# Nanobody recognition of a DUF551 domain-containing protein

The target was a DUF551 domain-containing protein from *Escherichia coli*.

Target sequence: MPEFDGPTPVTPDGWISCSERMPNDAQWCVVNTEYGYYVQCWSEGQGWLGDDISIPKCDVINWMPLPEPPQG

Starting nanobody, numbered sequentially along the chain: QVQLQESGGGLVQPGGSLRLSCAASGSTDSILLMGWYRQAPGKQRELVAAILIDGNTNYADSVKGRFTISRDNAKNTVYLQMNSLKPEDTAVYYCTALDLSLGIFYWGQGTQVTVSS

Backbone model:
């Protein structure tokens, strides 16, 4: 019998591998790298763009989109 | 579960300043990011500023140089210092927190900021 035992989900459905797909142009994301997490915006043609540092595409393991505007 | 309590909003004249606060309580060990979004009437909610657990910050271009996000590690509280306020900054400001382990965002109820003479 499976032991899910309540709310222990380490299943961040929002984490997406860069090898599977990239976000839409101008999409703000949290990116996961071996050096930690960063907020970056994906730009077609320029790659990941950040405020202080831009993370090279090859360094990003996976990404999660920041919240979209509320569905209204 | 994480609860977010915002404070600091209000009415201010153009050129003025306000400081917003957002205190996180509950199961905060997995929070990776805290930040502020805003939504002006008739517009979509937009990212204003974010701060990551390691201290890295990010700002929208429209507020860069005028707003500063900071974090008090001991209190699990983030602040948004808003200087040189413009009527375009009028919006409801929402605090948010990303729980890394659950992959979800928590939201506060919002605090109104109105910049008008």
């Amino acid at each position: 019998m499976p032991e899910f035992d309540g709310p222990t989900p380490v299943t961040p459905d929002g984490w997406i591998s860069c090898s599977e797909r990239m976000p839409n142009d101008a999409q703000w994301c949290v990116v996961n790298t071996e050096y930690g997490y960063y907020v970056q915006c994906w730009s077609e043609g320029q790659g990941w763009l950040g405020d202080d540092i831009s993370i090279p595409k090859c360094d990003v393991i996976n990404w999660m989109p920041l919240p979209e505007p509320p569905q209204g | 579960q994480v609860q977010l309590q915002e404070s600091g909003g209000g009415l201010v004249q153009p050129g003025g300043s306000l400081r917003l606060s957002c205190a996180a309580s509950g199961s905060t060990d997995s929070i990776l990011l805290m930040g502020w979004y805003r939504q002006a009437p008739g517009k979509q909610r937009e990212l204003v500023a974010a701060i990551l657990i390691d201290g890295n910050t990010n700002y929208a271009d429209s507020v860069k140089g005028r707003f500063t996000i900071s974090r008090d590690n001991a209190k699990n509280t983030v602040y948004l210092q808003m200087n040189s306020l413009k009527p375009e900054d009028t919006a409801v400001y929402y605090c948010t927190a990303l729980d890394l382990s659950l992959g979800i965002f928590y939201w506060g109820q919002g605090t109104q900021v109105t910049v008008s003479s």

All structures and changes in binding described here were predicted by computation, and none was observed experimentally.

## L52W/L100Y

The first variant put aromatic rings at L52 in the binder's CDR2 and L100 in CDR3. The starting design could not be placed reliably on the target, so neither leucine had known partners. The mutations left predicted binding about equally potent. The placement remained uncertain, and the starting design stayed as the template.

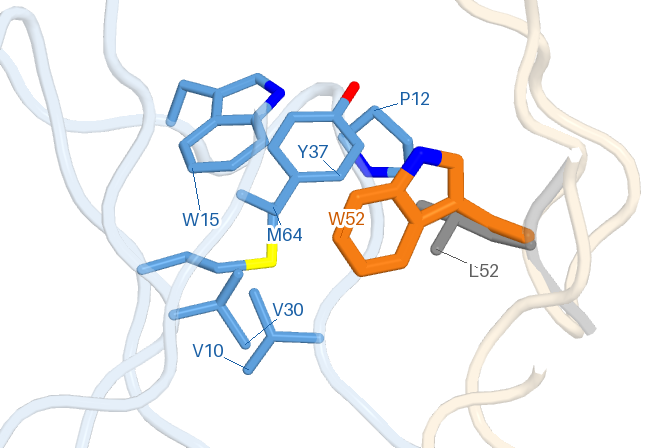
L52W near target W15, V30 and Y37, with the old binder laid onto the new pose (old side chain gray, new orange, target blue). The close-ups each come from a single predicted structure, whose polar contacts are dashed; some don't hold up in repeat predictions, and the text doesn't count them.

## L100P/G103S

Binder L100 and G103, both in CDR3, had no assignable contacts. Their replacement was a predicted upgrade, and the variant became the template. The binder now adopted a defined position, with P100 against target W15 and S103 grazing P12, D13 and G14. Proline restricts a loop and stacks well on tryptophan, which may have helped, although the mutations were not tested separately.

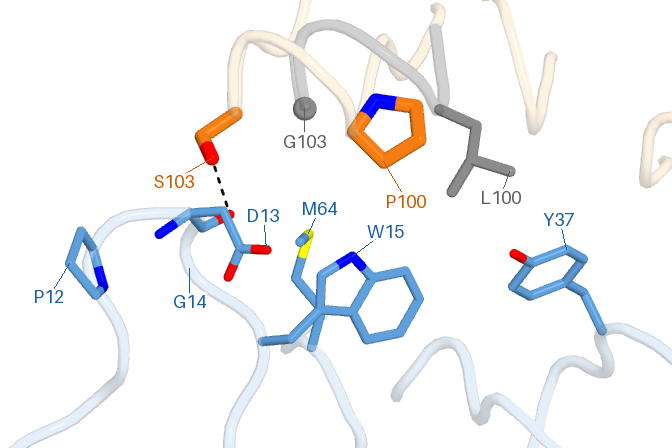
L100P/G103S with target P12, D13, G14 and W15.

## S103R/F105Y

In CDR3, S103 lightly touched target residues 12 to 14, while F105 lay against L66 and P67. The mutations left the modelled hold much as it was, and the template was kept. R103 hydrogen-bonded to the target's G14 backbone and reached I16, M64 and P65, and Y105 bonded to the P65 backbone. Repulsion between R103 and nearby target R21 may have offset these gains.

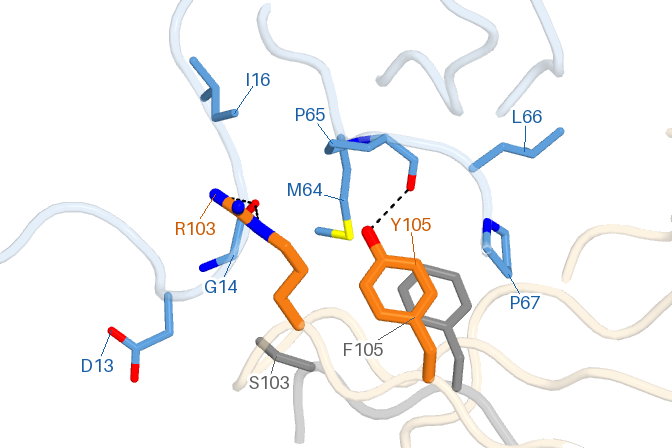
S103R/F105Y with target G14, I16 and M64 to P67.

## T57S/I104V/F105G

Binder T57 in CDR2 brushed target D51. In CDR3, I104 had no stable partner and F105 rested on L66 and P67. The triple mutation was predicted to improve binding and became the template.

S57 still only brushed D51, but V104 met target P7 and T8, and G105 formed a main-chain hydrogen bond with T8. Binder L33 and L98 gained target L66 and V10, respectively, while CDR2 lost hydrogen bonds to the target's Y37 backbone. Removing the ring may have let the target's N-terminal segment lie along CDR3.

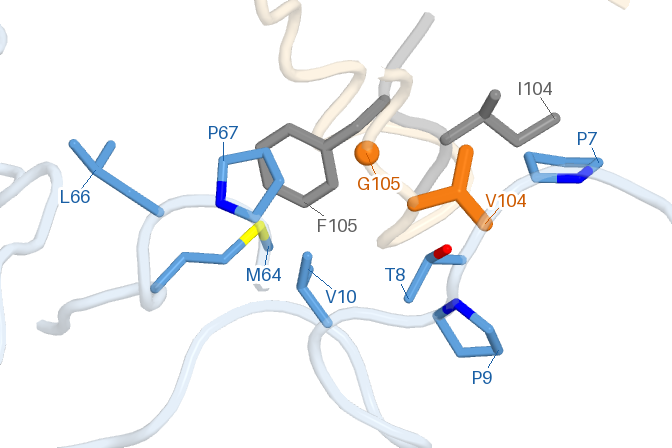
I104V/F105G with target P7, T8, V10, L66 and P67.

## A50D/Y59V

In CDR2, A50 just reached target V39, and the Y59 backbone hydrogen-bonded to target D51. The mutations made the binder less potent in the model and were discarded. V59 kept the backbone bond, while D50 pressed against V39, where a carboxylate would probably lose water without finding a polar partner. CDR3 also lost its contacts with target V10.

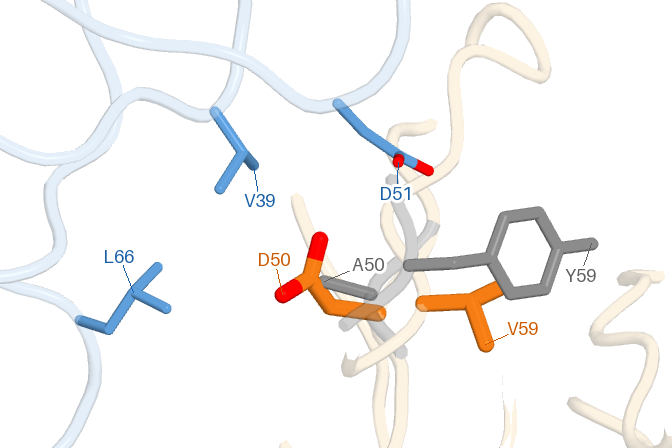
A50D/Y59V with target V39, D51 and L66.

## V104T/G105K

Binder V104 lay against target P7 and T8, and G105 paired with the T8 backbone. The double mutation was a predicted downgrade and was not retained. T104 had no lasting contact, K105 turned to target P67, and the main-chain bonds to T8 and V10 disappeared. A more polar residue followed by a long, charged one apparently suited the N-terminal segment poorly.

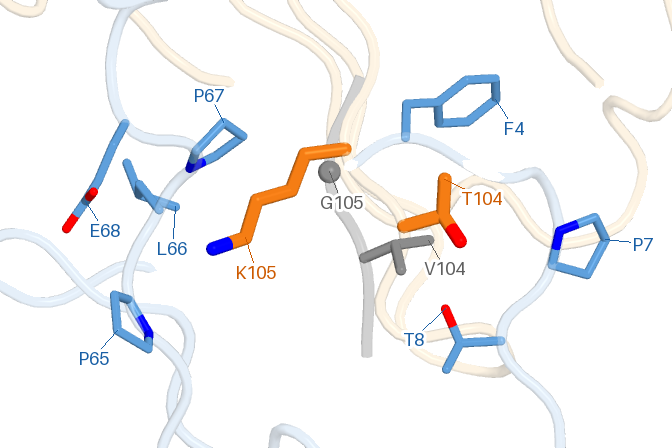
V104T/G105K with target P7, T8 and P67.

## L32Y/L52W/N58M

Binder L32 in CDR1 touched target W15 and Y37. In CDR2, L52 covered V30, Y37, Y38 and V39, and N58 met V39 and D51. The mutations left the predicted hold far looser, and the template stood. The variant could no longer be positioned with confidence. Larger side chains may have overfilled a closely fitted surface, but no single mutation could be blamed.

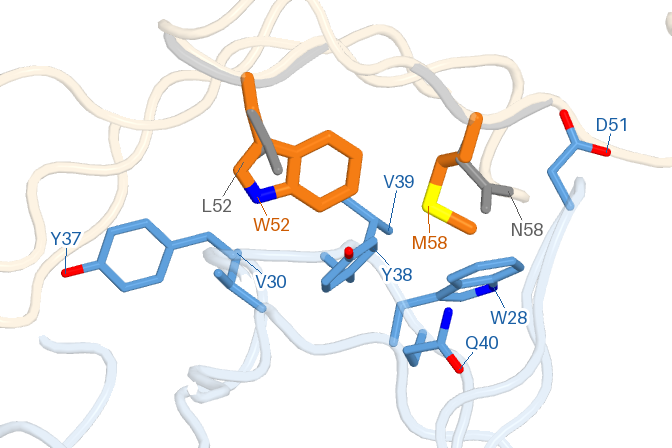
L52W/N58M laid onto the template's pose, with target V30, Y37 to V39 and D51.

## A97F/Y106E

At the ends of CDR3, A97 skimmed target P67 and Y106 lay on P7. Computed binding showed essentially no change, so the template was kept. F97 touched P67 no more than alanine had, and E106 found no stable partner. The aromatic contact with P7 seemed dispensable, though new contacts from binder L32 and I53 may have compensated.

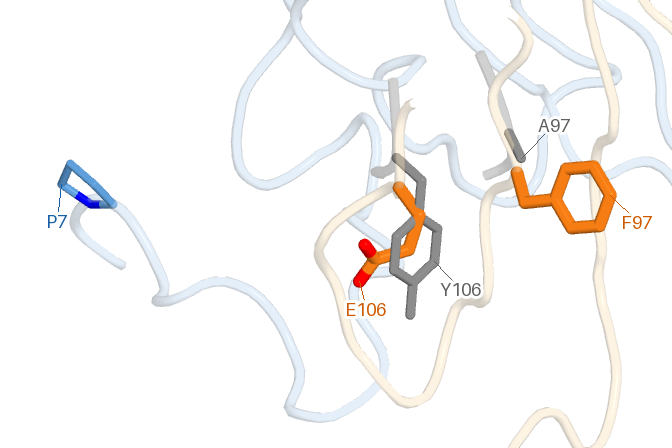
A97F/Y106E with target P7.

## L33A/Y59Q

Binder L33 in CDR1 leaned on target L66, and Y59 used its backbone to bond to D51. The variant was predicted to be about as potent as the template and did not replace it. A33 only grazed target V30 and L66, while Q59 still hydrogen-bonded to D51. Binder A50 and N56 engaged the target's Y38–V39 stretch, perhaps making up for the smaller side chain.

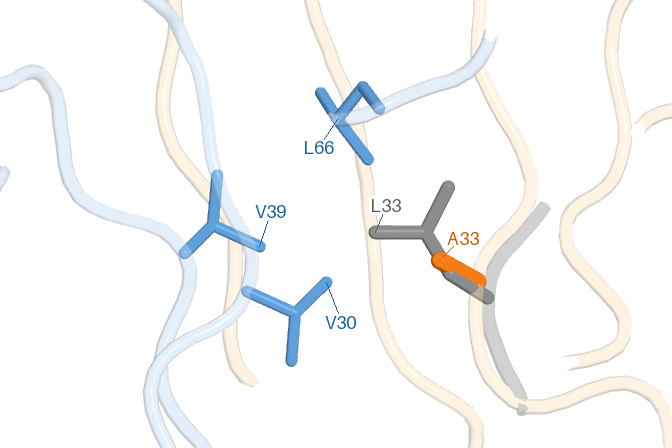
L33A with target V30, V39 and L66.

## L33N/A97D

Binder L33 again started against target L66, and A97 at the edge of P67. These mutations amounted to a large predicted downgrade and were dropped. No reliable binding geometry emerged. Since alanine at 33 and phenylalanine at 97 had been tolerated, polarity near this nonpolar patch was a likelier cause than size. An aspartate at 97 might also have disturbed the base of CDR3.

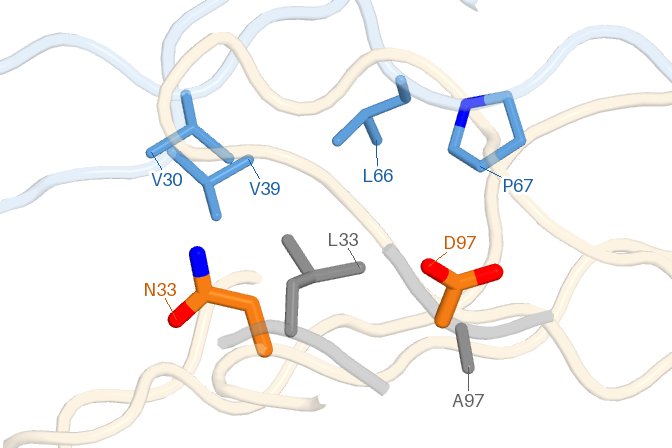
L33N/A97D laid onto the template's pose, with target V30, V39, L66 and P67.

## P100S/G105V

In CDR3, P100 sat against target W15 and M64, and G105 bonded to the T8 backbone. The mutations loosened the modelled hold and were not carried forward. V105 preserved that bond and added contacts with V10 and P67, but binder L98 lost P67 and V104 lost T8. S100 scarcely reached W15. Loss of the proline's packing, crowding by valine, or both could have been responsible.

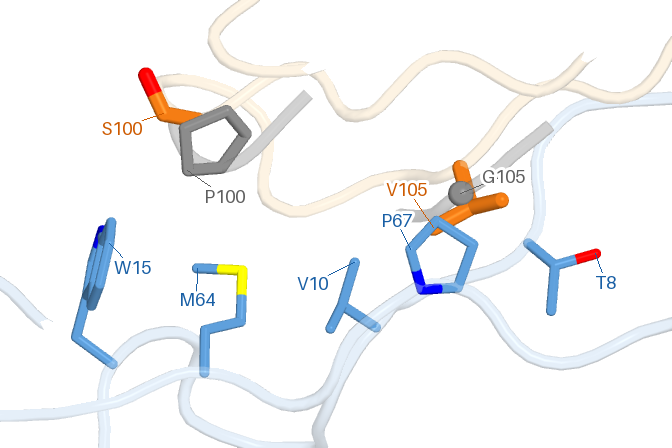
P100S/G105V with target T8, V10, W15, M64 and P67.

## T96V/Y106H

Flanking CDR3, T96 brushed target P67 and Y106 rested on P7. The prediction showed little change from the template, which was retained. The binder shifted, bringing V96 onto target P69 and H106 to the edge of P67. Framework R45 gained a salt bridge with target E68, while P100 left W15 and L98 left V10. Gains and losses appeared to cancel.

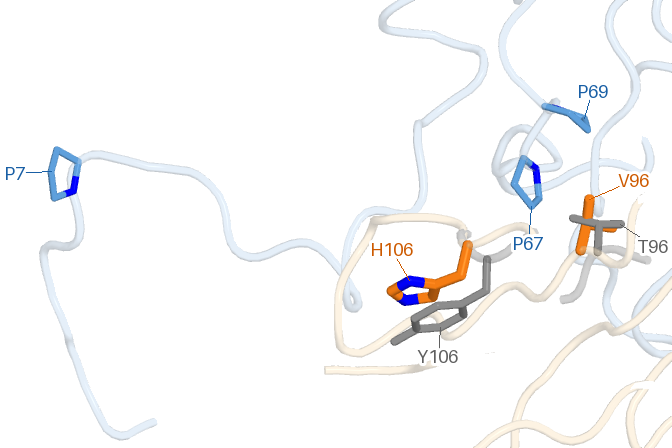
T96V/Y106H with target P7, P67 and P69.

## D29S/G105F

Binder D29 in CDR1 had no persistent contact, whereas G105 paired with the target's T8 backbone. The mutations rendered the binder less potent by prediction and were set aside. S29 remained unengaged. The restored F105 returned to target L66 and P67 without the T8 bond, and the binder moved, separating L33 from L66. This supported the inference that a ring at 105 favored a poorer arrangement than glycine did.

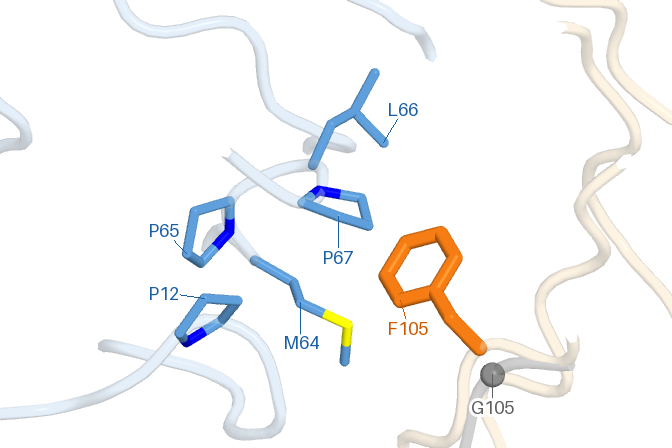
G105F with the old binder laid onto the new pose, showing target M64 to P67.

## L52F/L98F

Binder L52 in CDR2 contacted target V30 and Y37 to V39, and L98 in CDR3 contacted V10, M64 and P67. The pair was a severe downgrade in the model, so the template remained. The complex lost any dependable geometry. Both leucines were already well surrounded, and rigid rings probably did not fit at one or both sites.

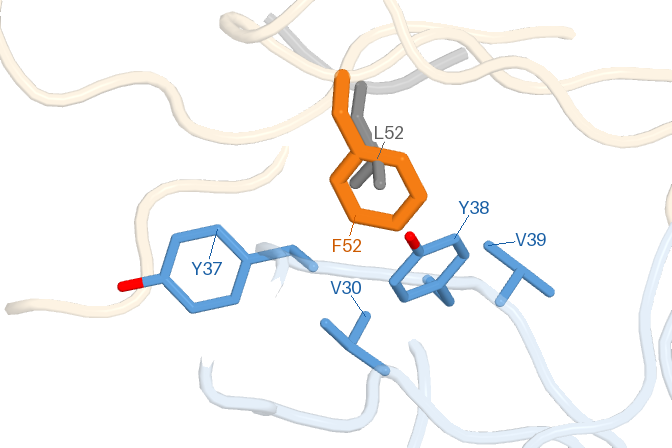
L52F with target V30, Y37, Y38 and V39.

## D54G/N58G

In CDR2, D54 had no stable partner and N58 lay against target V39 and D51. The two glycines tightened the predicted hold, and this variant became the template. G54 made no lasting contact and G58 only slight ones, but binder N56 now met target Y38 and hydrogen-bonded to the V39 backbone. A more pliable loop may have settled better against this strand. Removing a negative charge may also have helped with an acidic target.

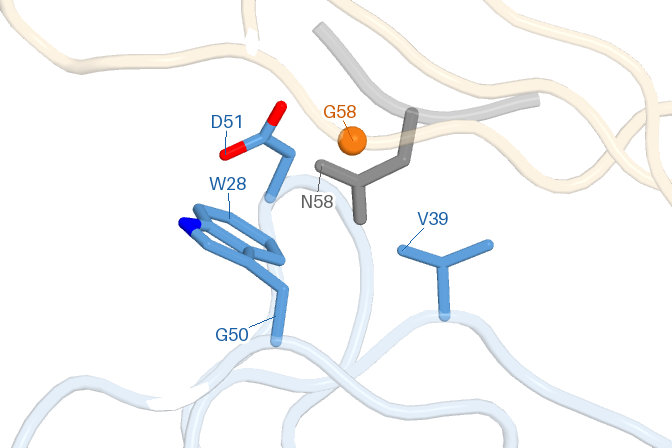
N58G with target W28, V39, G50 and D51.

## A50M/P100Q

Binder A50 in CDR2 lightly touched target V39 and L66, and P100 in CDR3 lay on W15 and M64. Computed binding regressed sharply, and the mutations were rejected. M50 made fuller contact with V39 and L66, while Q100 traded the proline's packing for a hydrogen bond to target Y37. As with P100S, binding was predicted to suffer when proline left W15, although strain from the longer M50 could not be excluded.

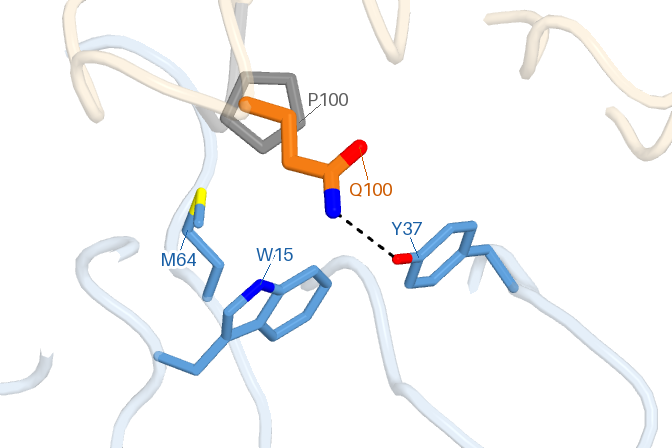
P100Q with target W15, Y37 and M64.

## L52V/I53S

In CDR2, L52 spanned target V30 and Y37 to V39, while I53 had no regular partner. The mutations made the binder more potent in the model and gave a new template. V52 retained only target Y37, and S53 stayed free. Binder A50 closed onto V39, and framework Y37 reached target P69. A slimmer CDR2 may have seated more closely, but the contacts did not fully explain the gain.

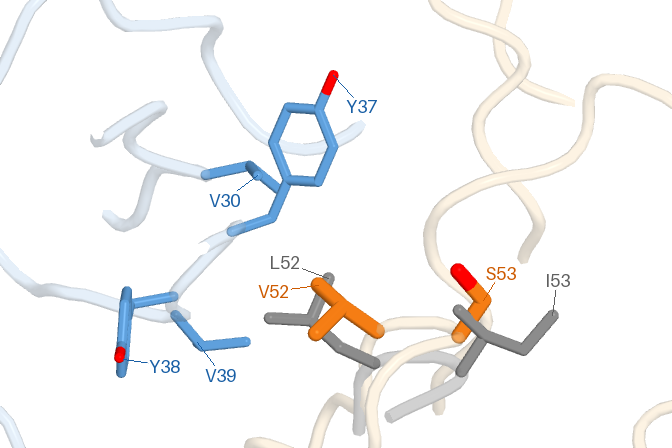
L52V/I53S with target V30, Y37, Y38 and V39.

## D29S/A50V

Binder D29 in CDR1 still lacked a partner, and A50 in CDR2 touched target V39. The pair was predicted to be roughly neutral and was not adopted. S29 stayed unengaged, while V50 added target L66. However, binder L47 lost L66, V52 lost target Y37, and framework Y37 lost its bond to the P67 backbone. The larger residue seemed to gain contact at its neighbors' expense.

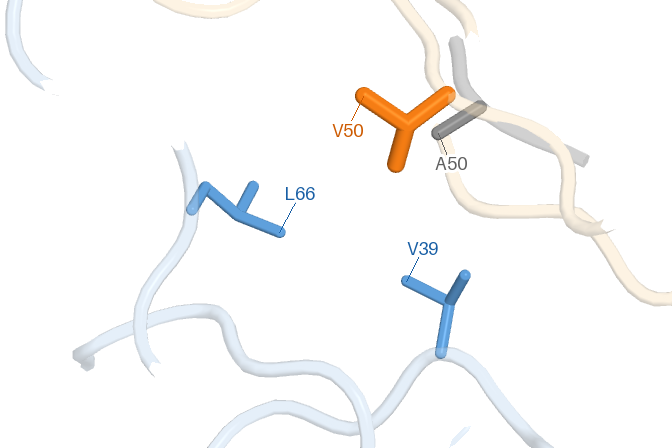
A50V with target V39 and L66.

## The resulting design

The best design was the L52V/I53S variant, which carried L52V/I53S/D54G/T57S/N58G/L100P/G103S/I104V/F105G relative to the start. It had a confidently modelled interface and was predicted to bind far better than the starting nanobody.

Final sequence: QVQLQESGGGLVQPGGSLRLSCAASGSTDSILLMGWYRQAPGKQRELVAAIVSGGNSGYADSVKGRFTISRDNAKNTVYLQMNSLKPEDTAVYYCTALDPSLSVGYWGQGTQVTVSS

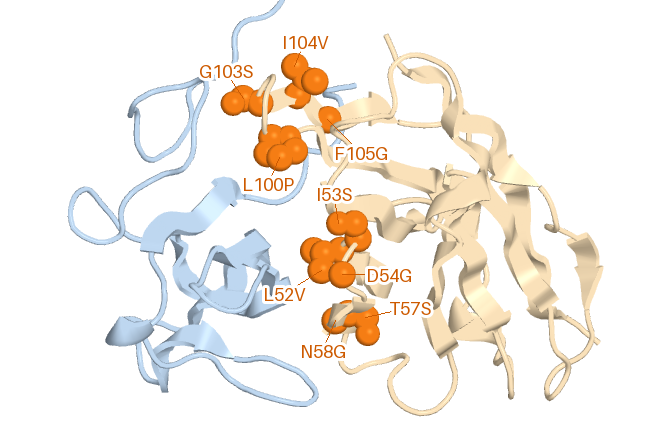
The final complex, with the target pale blue, the binder pale orange and the side chains that differ from the start as orange spheres.

## What the target favored

The predictions favored compact, nonpolar side chains over the target's hydrophobic surface. Binder L32 and P100 shared target W15, L32 and V52 met target Y37, and A50 met V39. Binder L33 and L47 covered L66, and L98 lay on M64 and P67. Framework Y37, R45 and especially W107 engaged the proline-rich stretch from target P67 to P70.

Polar anchoring relied largely on the target's backbone: binder S103 bonded to G14, N56 to V39, framework Y37 to P67 and W107 to E68. Target D51 took a backbone hydrogen bond from binder Y59 and a salt bridge from K64.

Because mutations came in groups, preferences at single positions remained inferences. The predictions favored proline at 100, glycine at 105, alanine or valine at 50, and small residues at 52, 53, 54 and 58. They argued against rings at 52 or 98, added bulk at 105, acidic residues at 50 or 97, and polar replacements at 33 or 100. Additional contacts alone did not assure better predicted binding, and the gains came with smaller or better-fitting side chains.